Scientist: The target is an AraC effector-binding domain-containing protein from Legionellaceae: MSVSKPELVELDGFTVVGMQVRTKNADEFNPQTAKLHQLWERFFTTQIPNRKPTSPIYGVYSDYASDFNDFYTVTACVEVSSAQERGSQFNQINVQQGDYLVFKNSGPIPQAIYETWEAVWDYFKANPAVVRAYKTDFEVCAAPEQCEIYIGIKK

The starting design is a 79-residue minibinder: SEMTKKERERQRAFRLIRYLLGLLAEAAKKVKKKPKYADEYRKIAQKVRDLIEKAVRGEATREEVTEVVDEVKKLLKKL

Predicted complex (target, then binder):
Amino acid sequence: MSVSKPELVELDGFTVVGMQVRTKNADEFNPQTAKLHQLWERFFTTQIPNRKPTSPIYGVYSDYASDFNDFYTVTACVEVSSAQERGSQFNQINVQQGDYLVFKNSGPIPQAIYETWEAVWDYFKANPAVVRAYKTDFEVCAAPEQCEIYIGIKK
Amino acid sequence: SEMTKKERERQRAFRLIRYLLGLLAEAAKKVKKKPKYADEYRKIAQKVRDLIEKAVRGEATREEVTEVVDEVKKLLKKL
């Protein structure tokens, strides 16, 4: 296991474009209501106009009704070079400005992804004084076999 | 605020599905340039879809997931 201690980072925020679903964990644990697999199938088969060639793929969690146990929005998205036209079928969202804890891992996928998410869950279990903001959180693979998860926190 | 072991297992499965779909999409792009691999790609793509159905039902084992990941990676190395 090679997941580092999380780093505190302040982000200015940024805009991404893609497609999204509204869901909750209980719905994802039920095959009749699960939506996330269909979201990613659609994302990987759709071309997003004006996608920056250098953009990684983001998975953004936003619009939390309360915490991770209630409804939230997941957006499969990328950075774009120009604004979407009016009536666009694609969703634009803002990754919020603020403080984030960054969990990084490198190594063979999928094991690196597993380890990074376990590190997130273990960290907040062990550190209840660190309070999640529940504004935007995101995961990104900026390079081959690198996984980074950004969790928004309160100051 | 604490996830159960079962909830963590389901969340791990969904993170893996995203990864598999990404690998498959990469393979699809490369196969367009090397159509002699089209039949192999289609067979592996069906295995990925079958695994996703099992995973959504909570029925995919770690061993099954690893096997399918390895098959996609082997195809990608040929492409």
């Amino acid at each position: 296991m090679s997941v580092s201690k999380p780093e505190l980072v302040e982000l200015d925020g940024f805009t991404v474009v893609g497609m999204q679903v509204r869901t909750k964990n209980a719905d994802e644990f039920n095959p009749q209501t699960a939506k996330l697999h269909q979201l990613w199938e659609r994302f990987f088969t759709t071309q997003i106009p004006n996608r920056k060639p250098t953009s990684p793929i983001y998975g953004v969690y936003s619009d939390y009704a309360s915490d991770f146990n209630d409804f939230y929005t997941v957006t499969a998205c990328v950075e774009v070079s120009s604004a979407q036209e009016r009536g666009s079928q694609f969703n634009q969202i803002n990754v919020q400005q603020g403080d984030y804890l960054v969990f990084k891992n490198s190594g063979p996928i999928p094991q690196a992804i597993y380890e990074t998410w376990e590190a997130v869950w273990d960290y907040f279990k062990a550190n209840p004084a660190v309070v999640r903001a529940y504004k935007t959180d995101f995961e990104v693979c900026a390079a081959p076999e690198q996984c980074e998860i950004y969790i928004g926190i309160k100051k | 605020s604490e996830m159960t072991k079962k909830e963590r297992e389901r969340q791990r499965a969904f993170r893996l599905i995203r990864y598999l779909l990404g690998l498959l999409a990469e393979a699809a792009k490369k196969v367009k340039k090397k159509p002699k691999y089209a039949d192999e790609y289609r067979k592996i793509a069906q295995k990925v879809r079958d695994l996703i159905e099992k995973a959504v039902r909570g029925e995919a084992t770690r061993e099954e997931v690893t096997e399918v990941v390895d098959e996609v990676k082997k195809l990608l190395k040929k492409l």

How does it sit?

Colleague: Its first helix supplies most of the interface. Binder Arg12 lies against target Tyr114 and Trp121, binder Arg15 and Arg18 pair with target Glu139, and binder Leu21 rests on target Trp40 and Phe44. The second helix reaches target Pro31 and His37, and the third meets target Ile109 and Pro110. All structures and binding changes here are computed, not measured, and reflect a model's judgment of each interface.

Scientist: What happens with Ser1Thr at the binder's tip, plus Gln11Thr and Arg15Glu in its first helix?

Colleague: This mutant is predicted to be damaging. Thr11 loses glutamine's hydrogen bond to target Asn25, and Thr1 makes no lasting contact. Glu15 still bonds to target Tyr61, but puts a negative charge beside target Glu139, where arginine forms a salt bridge. Repulsion plausibly contributes.

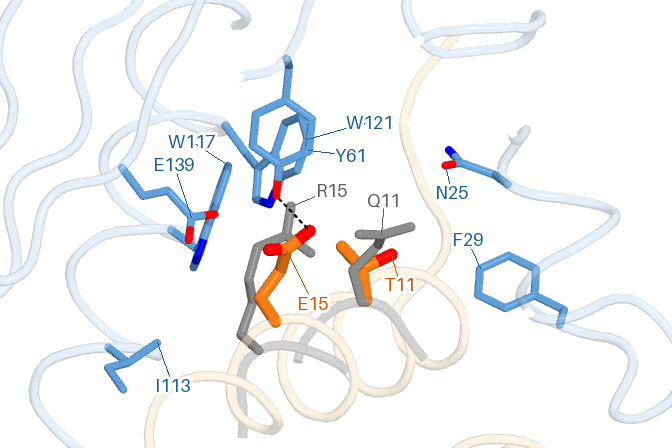
Arg15Glu and Gln11Thr, with old side chains gray, new ones orange, and target residues including Asn25, Tyr61 and Glu139 blue. Here and below, any dashes link polar atoms that lie close in one sampled model; some don't hold up in repeat predictions, and the text doesn't count them.

Scientist: And Arg15Glu with Arg8Lys and Phe14Glu?

Colleague: The prediction is severely damaging, with no reliable placement of the binder. In the starting design, Arg8 pairs with target Glu118 and Asp122, and Phe14 touches target Glu28. Both new glutamates could face acidic neighbours.

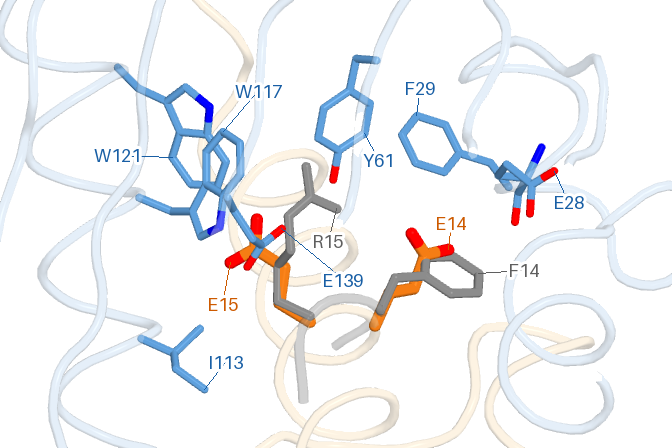
Arg15Glu and Phe14Glu overlaid on the starting pose, near target Glu28 and Glu139.

Scientist: What about Arg12Leu alone?

Colleague: It is predicted to be strongly advantageous, and this mutant becomes the parent sequence. Leucine gives up the salt bridge to target Glu118 but stays against target Tyr114 and Trp121, while binder Leu16 gains contact with target Ile113. This aromatic patch seems to prefer a compact hydrophobic side chain to a long charged one.

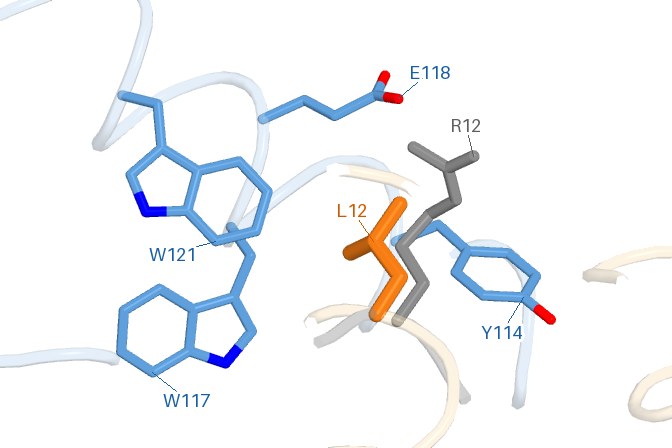
Arg12Leu beside target Tyr114, Trp117, Glu118 and Trp121.

Scientist: How does Arg8Lys fare by itself?

Colleague: It comes out as damaging in the prediction. Lysine keeps the contact with target Trp121 but loses the salt bridge to target Asp122, perhaps because its reach is shorter.

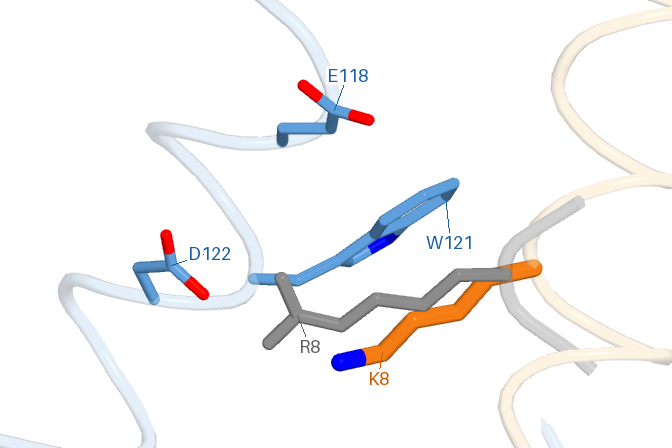
Arg8Lys near target Trp121 and Asp122.

Scientist: Suppose we combine Met3Arg in the opening loop, Leu12Ile, and Arg62Met in the third helix?

Colleague: That is predicted to be damaging. Arg3 loses methionine's contact with target Trp121, although Ile12 stays on the aromatic patch. Met62 still touches target Tyr114, but lacks the parent's hydrogen bond to it and the salt bridge to target Glu118. No single substitution can be blamed.

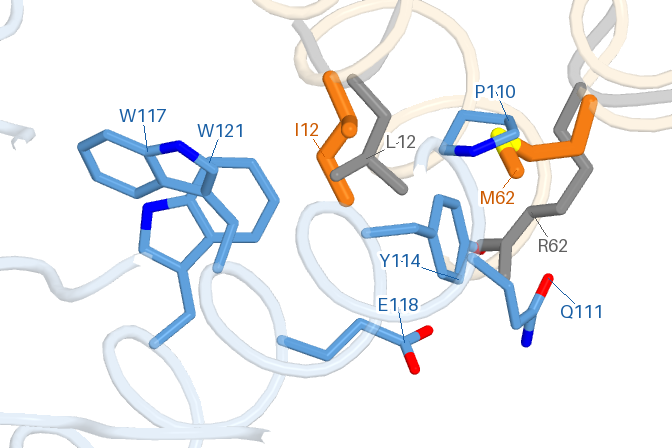
Leu12Ile and Arg62Met among target Pro110, Tyr114, Glu118 and Trp121.

Scientist: What does Leu12Gln do?

Colleague: Its predicted effect is damaging. Glutamine adds a hydrogen bond to the backbone of target Tyr114, but binder Leu16 loses touch with target Ile113 and Tyr114. The polar bond apparently cannot make up for poorer hydrophobic packing.

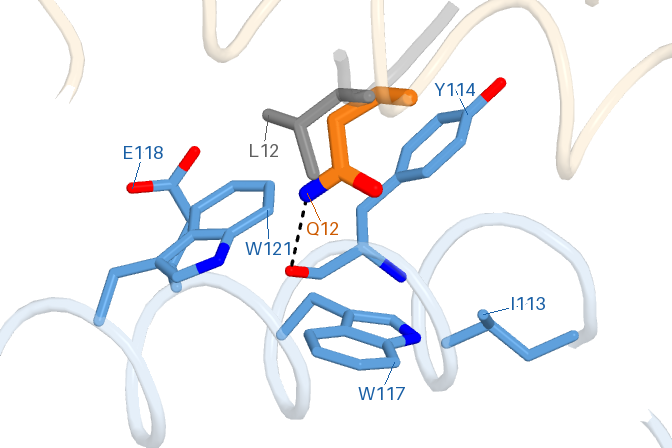
Leu12Gln with target Ile113, Tyr114 and Trp121.

Scientist: And Leu12Glu and Arg62Tyr, with Arg57Glu in the second helix?

Colleague: Together they are predicted to be very damaging, and no dependable pose emerges. Glu12 would bring an acid near target Glu118 just as Arg62's balancing charge disappears. What becomes of position 57's contact with target Pro31 is unknown.

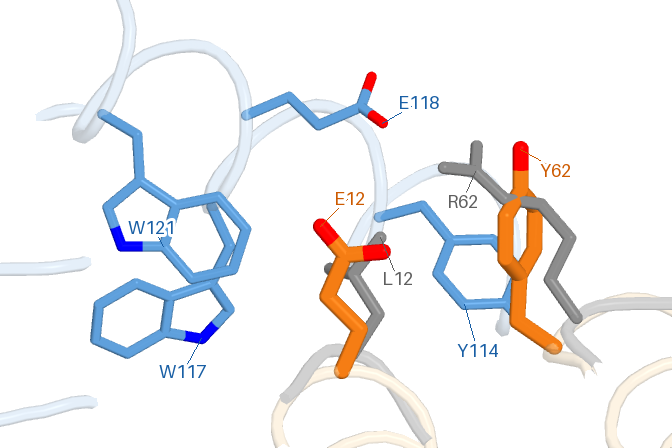
Leu12Glu and Arg62Tyr overlaid on the parent's pose, near target Tyr114 and Glu118.

Scientist: What about Arg15Met, Arg18Glu and Val56Leu?

Colleague: This mutant is also predicted to be severely damaging, and its position is uncertain. In the parent, Arg15 bonds to target Tyr61, Arg18 bonds to the backbones of target Ile57 and Glu139, and Val56 nestles against target Pro31, Ala34 and His37. Neither arginine's replacement can donate side-chain hydrogen bonds, which may matter.

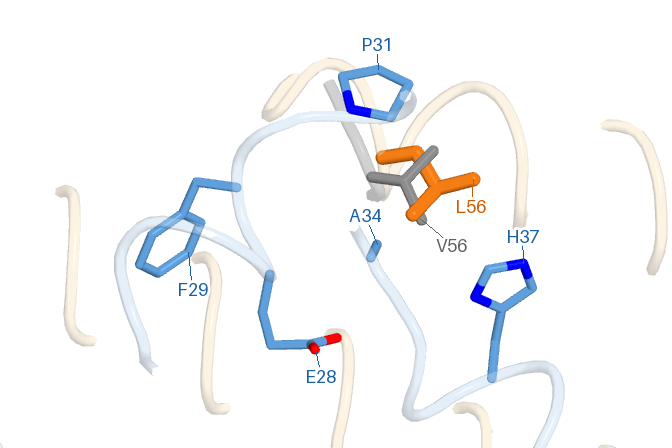
Val56Leu near target Pro31, Ala34 and His37.

Scientist: How do Glu2Val, Arg8Met and Arg62Leu fare together?

Colleague: They are predicted to be highly damaging. Salt bridges to target Lys125, Asp122 and Glu118 disappear, respectively. Met8 still touches target Trp121 and Leu62 target Tyr114, suggesting that packing alone cannot replace this set of charge pairs.

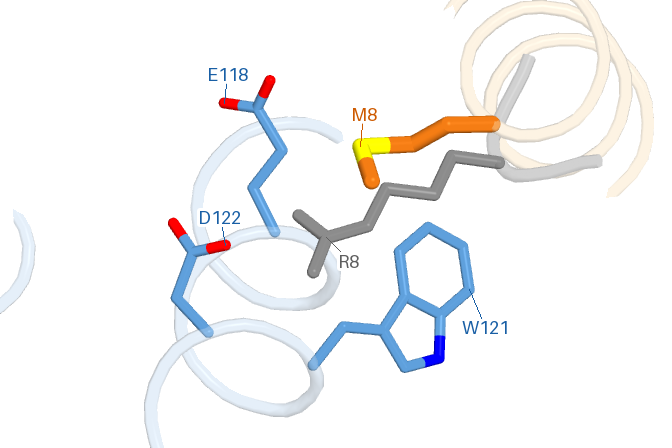
Arg8Met beside target Glu118, Trp121 and Asp122.

Scientist: And Arg62Tyr on its own?

Colleague: Damaging, according to the prediction. The ring lies against target Pro110 and Tyr114, but the hydrogen bond to that tyrosine and the salt bridge to target Glu118 are gone. Those polar contacts seem to be worth more.

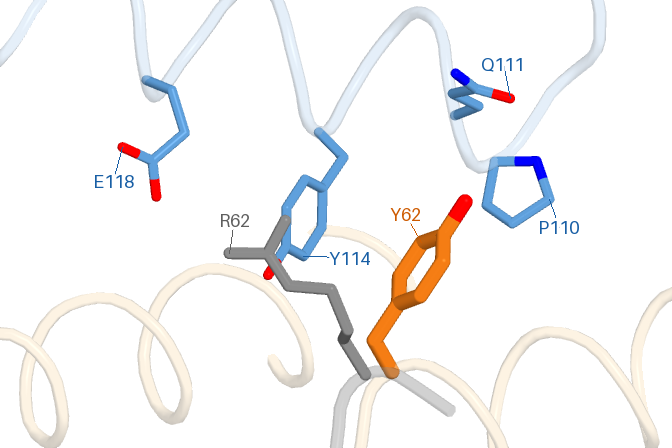
Arg62Tyr with target Pro110, Tyr114 and Glu118.

Scientist: What comes of Arg8Lys, Arg10His and Phe14Gln, all in the first helix?

Colleague: The combination is predicted to be advantageous, and all three join Leu12 in the parent sequence. Gln14 trades phenylalanine's contacts with target Phe29 and Leu36 for a hydrogen bond to the backbone of target Glu28. His10 stays on target Phe29, while Lys8 again lacks the bridge to target Asp122. Since Arg8Lys alone is unfavorable, the other two probably supply the gain, but neither is isolated.

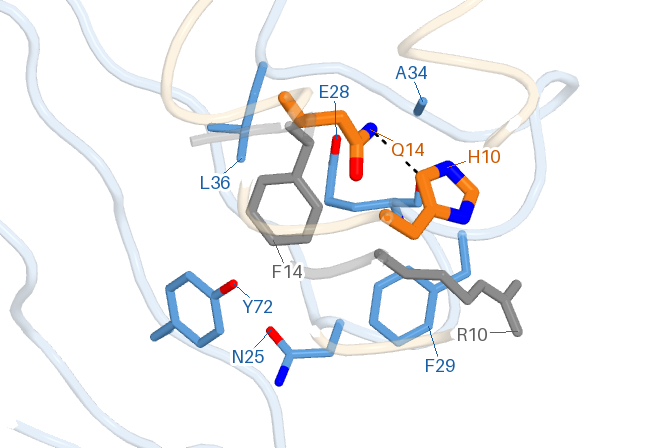
Phe14Gln and Arg10His near target Glu28, Phe29 and Leu36.

Scientist: What about Ser1Asn?

Colleague: It is predicted to be tolerated, with essentially no change, so the parent sequence keeps serine. Either residue bonds to target Asn69 through its own backbone, which may explain the indifference.

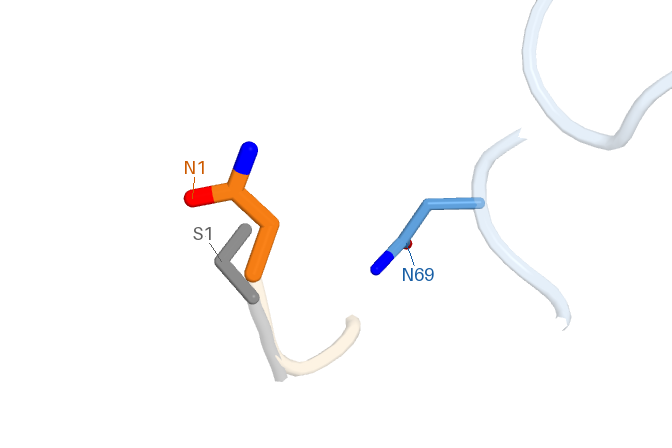
Ser1Asn beside target Asn69.

Scientist: And Leu12Gln, Arg15Glu and Arg62Asp?

Colleague: This mutant is predicted to be very damaging, and the binder shifts. Gln12 loses leucine's contact with target Trp121, Glu15 sits near the like charge of target Glu139, and Asp62 cannot pair with target Glu118. Added acids probably suit this surface poorly.

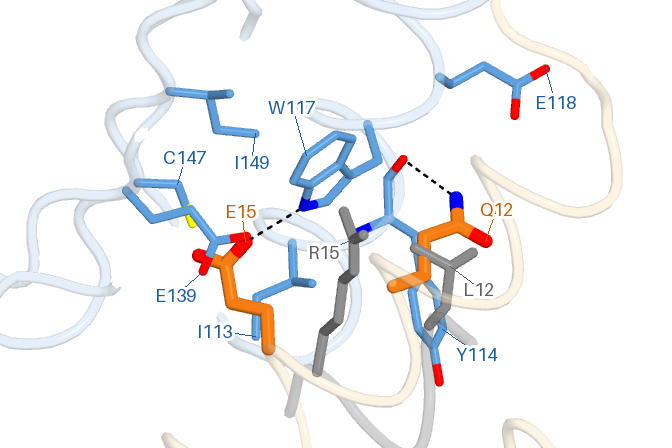
Arg15Glu and Leu12Gln among target Tyr114, Trp117 and Glu139.

Scientist: How does Arg62Lys compare with the parent sequence?

Colleague: The substitution is predicted to be damaging. Lysine preserves both the packing against target Tyr114 and the salt bridge to target Glu118, so its own contacts do not explain the result.

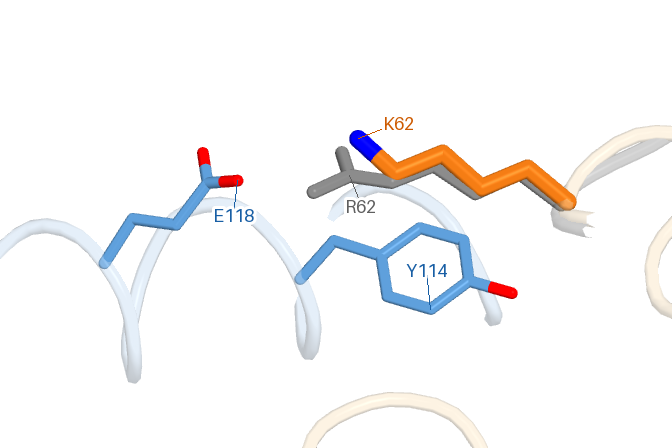
Arg62Lys with target Tyr114 and Glu118.

Scientist: What does Arg18Phe do in the first helix?

Colleague: A damaging effect is predicted. Phenylalanine keeps contact with target Trp40 and adds target Phe44, but cannot reproduce arginine's hydrogen bonds to the backbones of target Ile57 and Glu139. The site appears to want a donor as well as bulk.

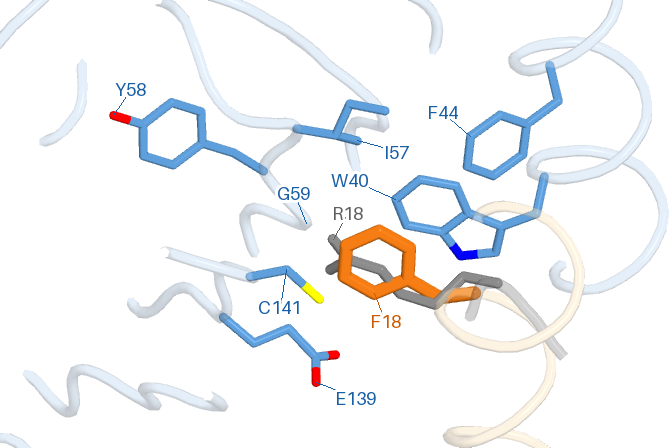
Arg18Phe among target Trp40, Phe44, Ile57 and Glu139.

Scientist: And next door, Tyr19Leu?

Colleague: That is predicted to be severely damaging. Tyrosine touches target Ile113 and Cys141 and hydrogen-bonds to target Glu139. Leucine lies against target Ile109, Ile113 and Pro144 without that bond, so the ring's reach, its hydroxyl or both probably matter.

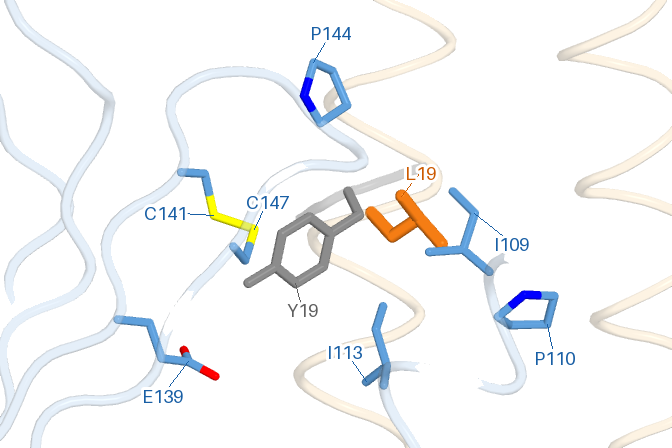
Tyr19Leu near target Ile109, Ile113, Glu139 and Cys141.

Scientist: What about Glu7Gln, Leu23Arg and Val56Lys?

Colleague: These are predicted to be damaging together. Gln7 stays on target Phe29, but Arg23 loses leucine's contact with target Ile109, and Lys56 loses valine's with target Pro31. Long charged side chains may fit these nonpolar spots badly.

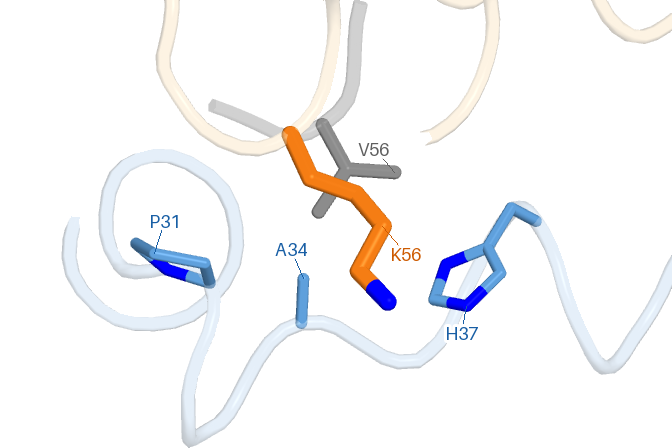
Val56Lys beside target Pro31, Ala34 and His37.

Scientist: How does Glu7Val fare, early in the first helix?

Colleague: It is predicted to be highly damaging. Valine loses the contact with target Phe29, as does binder Gln11, and binder Gln14 loses its bond to target Glu28. Short, beta-branched valine may lack the reach or unsettle the helix.

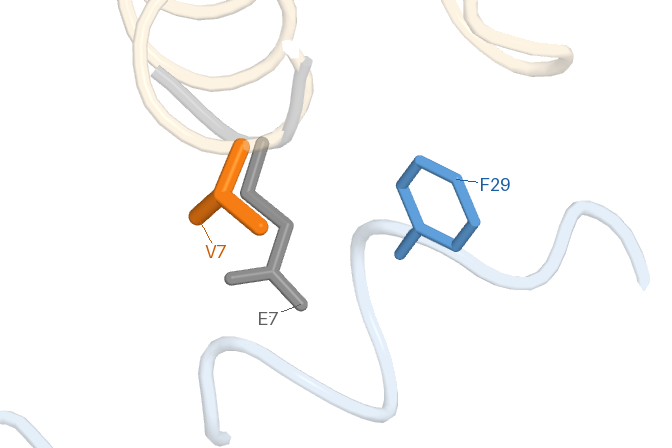
Glu7Val with target Phe29.

Scientist: Which design ranks best overall?

Colleague: The one carrying Arg8Lys, Arg10His, Arg12Leu and Phe14Gln, a set predicted to be strongly advantageous over the start, with a confidently modelled interface: SEMTKKEKEHQLAQRLIRYLLGLLAEAAKKVKKKPKYADEYRKIAQKVRDLIEKAVRGEATREEVTEVVDEVKKLLKKL

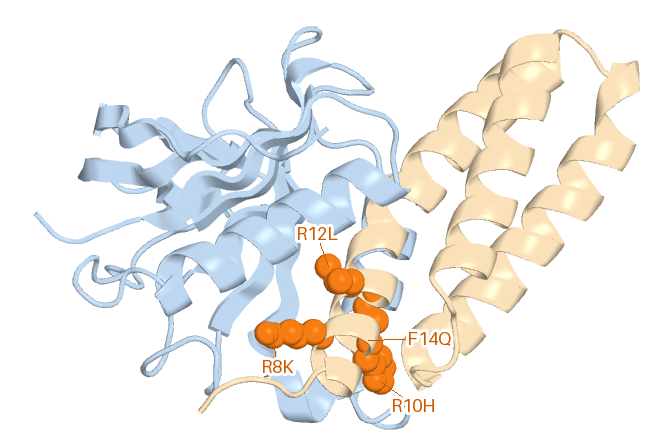
The final complex, with the target pale blue, the binder pale orange, and side chains that differ from the start as orange spheres.

Scientist: So what does this target want from a binder?

Colleague: The predictions favor a first helix that combines hydrophobic packing with well-placed hydrogen bonds. Single substitutions support Leu12 against target Tyr114, Trp117 and Trp121, Arg18 donating bonds to the target backbone, and Tyr19 reaching target Glu139. Binder position 7 prefers glutamate to valine beside target Phe29. On the third helix, position 62 favors arginine, even over lysine, next to target Tyr114 and Glu118.

Less certainly, since the evidence comes from combinations, they favor binder Arg15 near target Tyr61 and Trp117, His10 and Gln14 near target Phe29 and Glu28, and nonpolar residues at binder positions 23 and 56. They argue against placing acids opposite target Glu118 and Glu139, putting polar side chains at binder position 12, or trading the polar contacts of binder Arg18, Tyr19 and Arg62 for packing alone.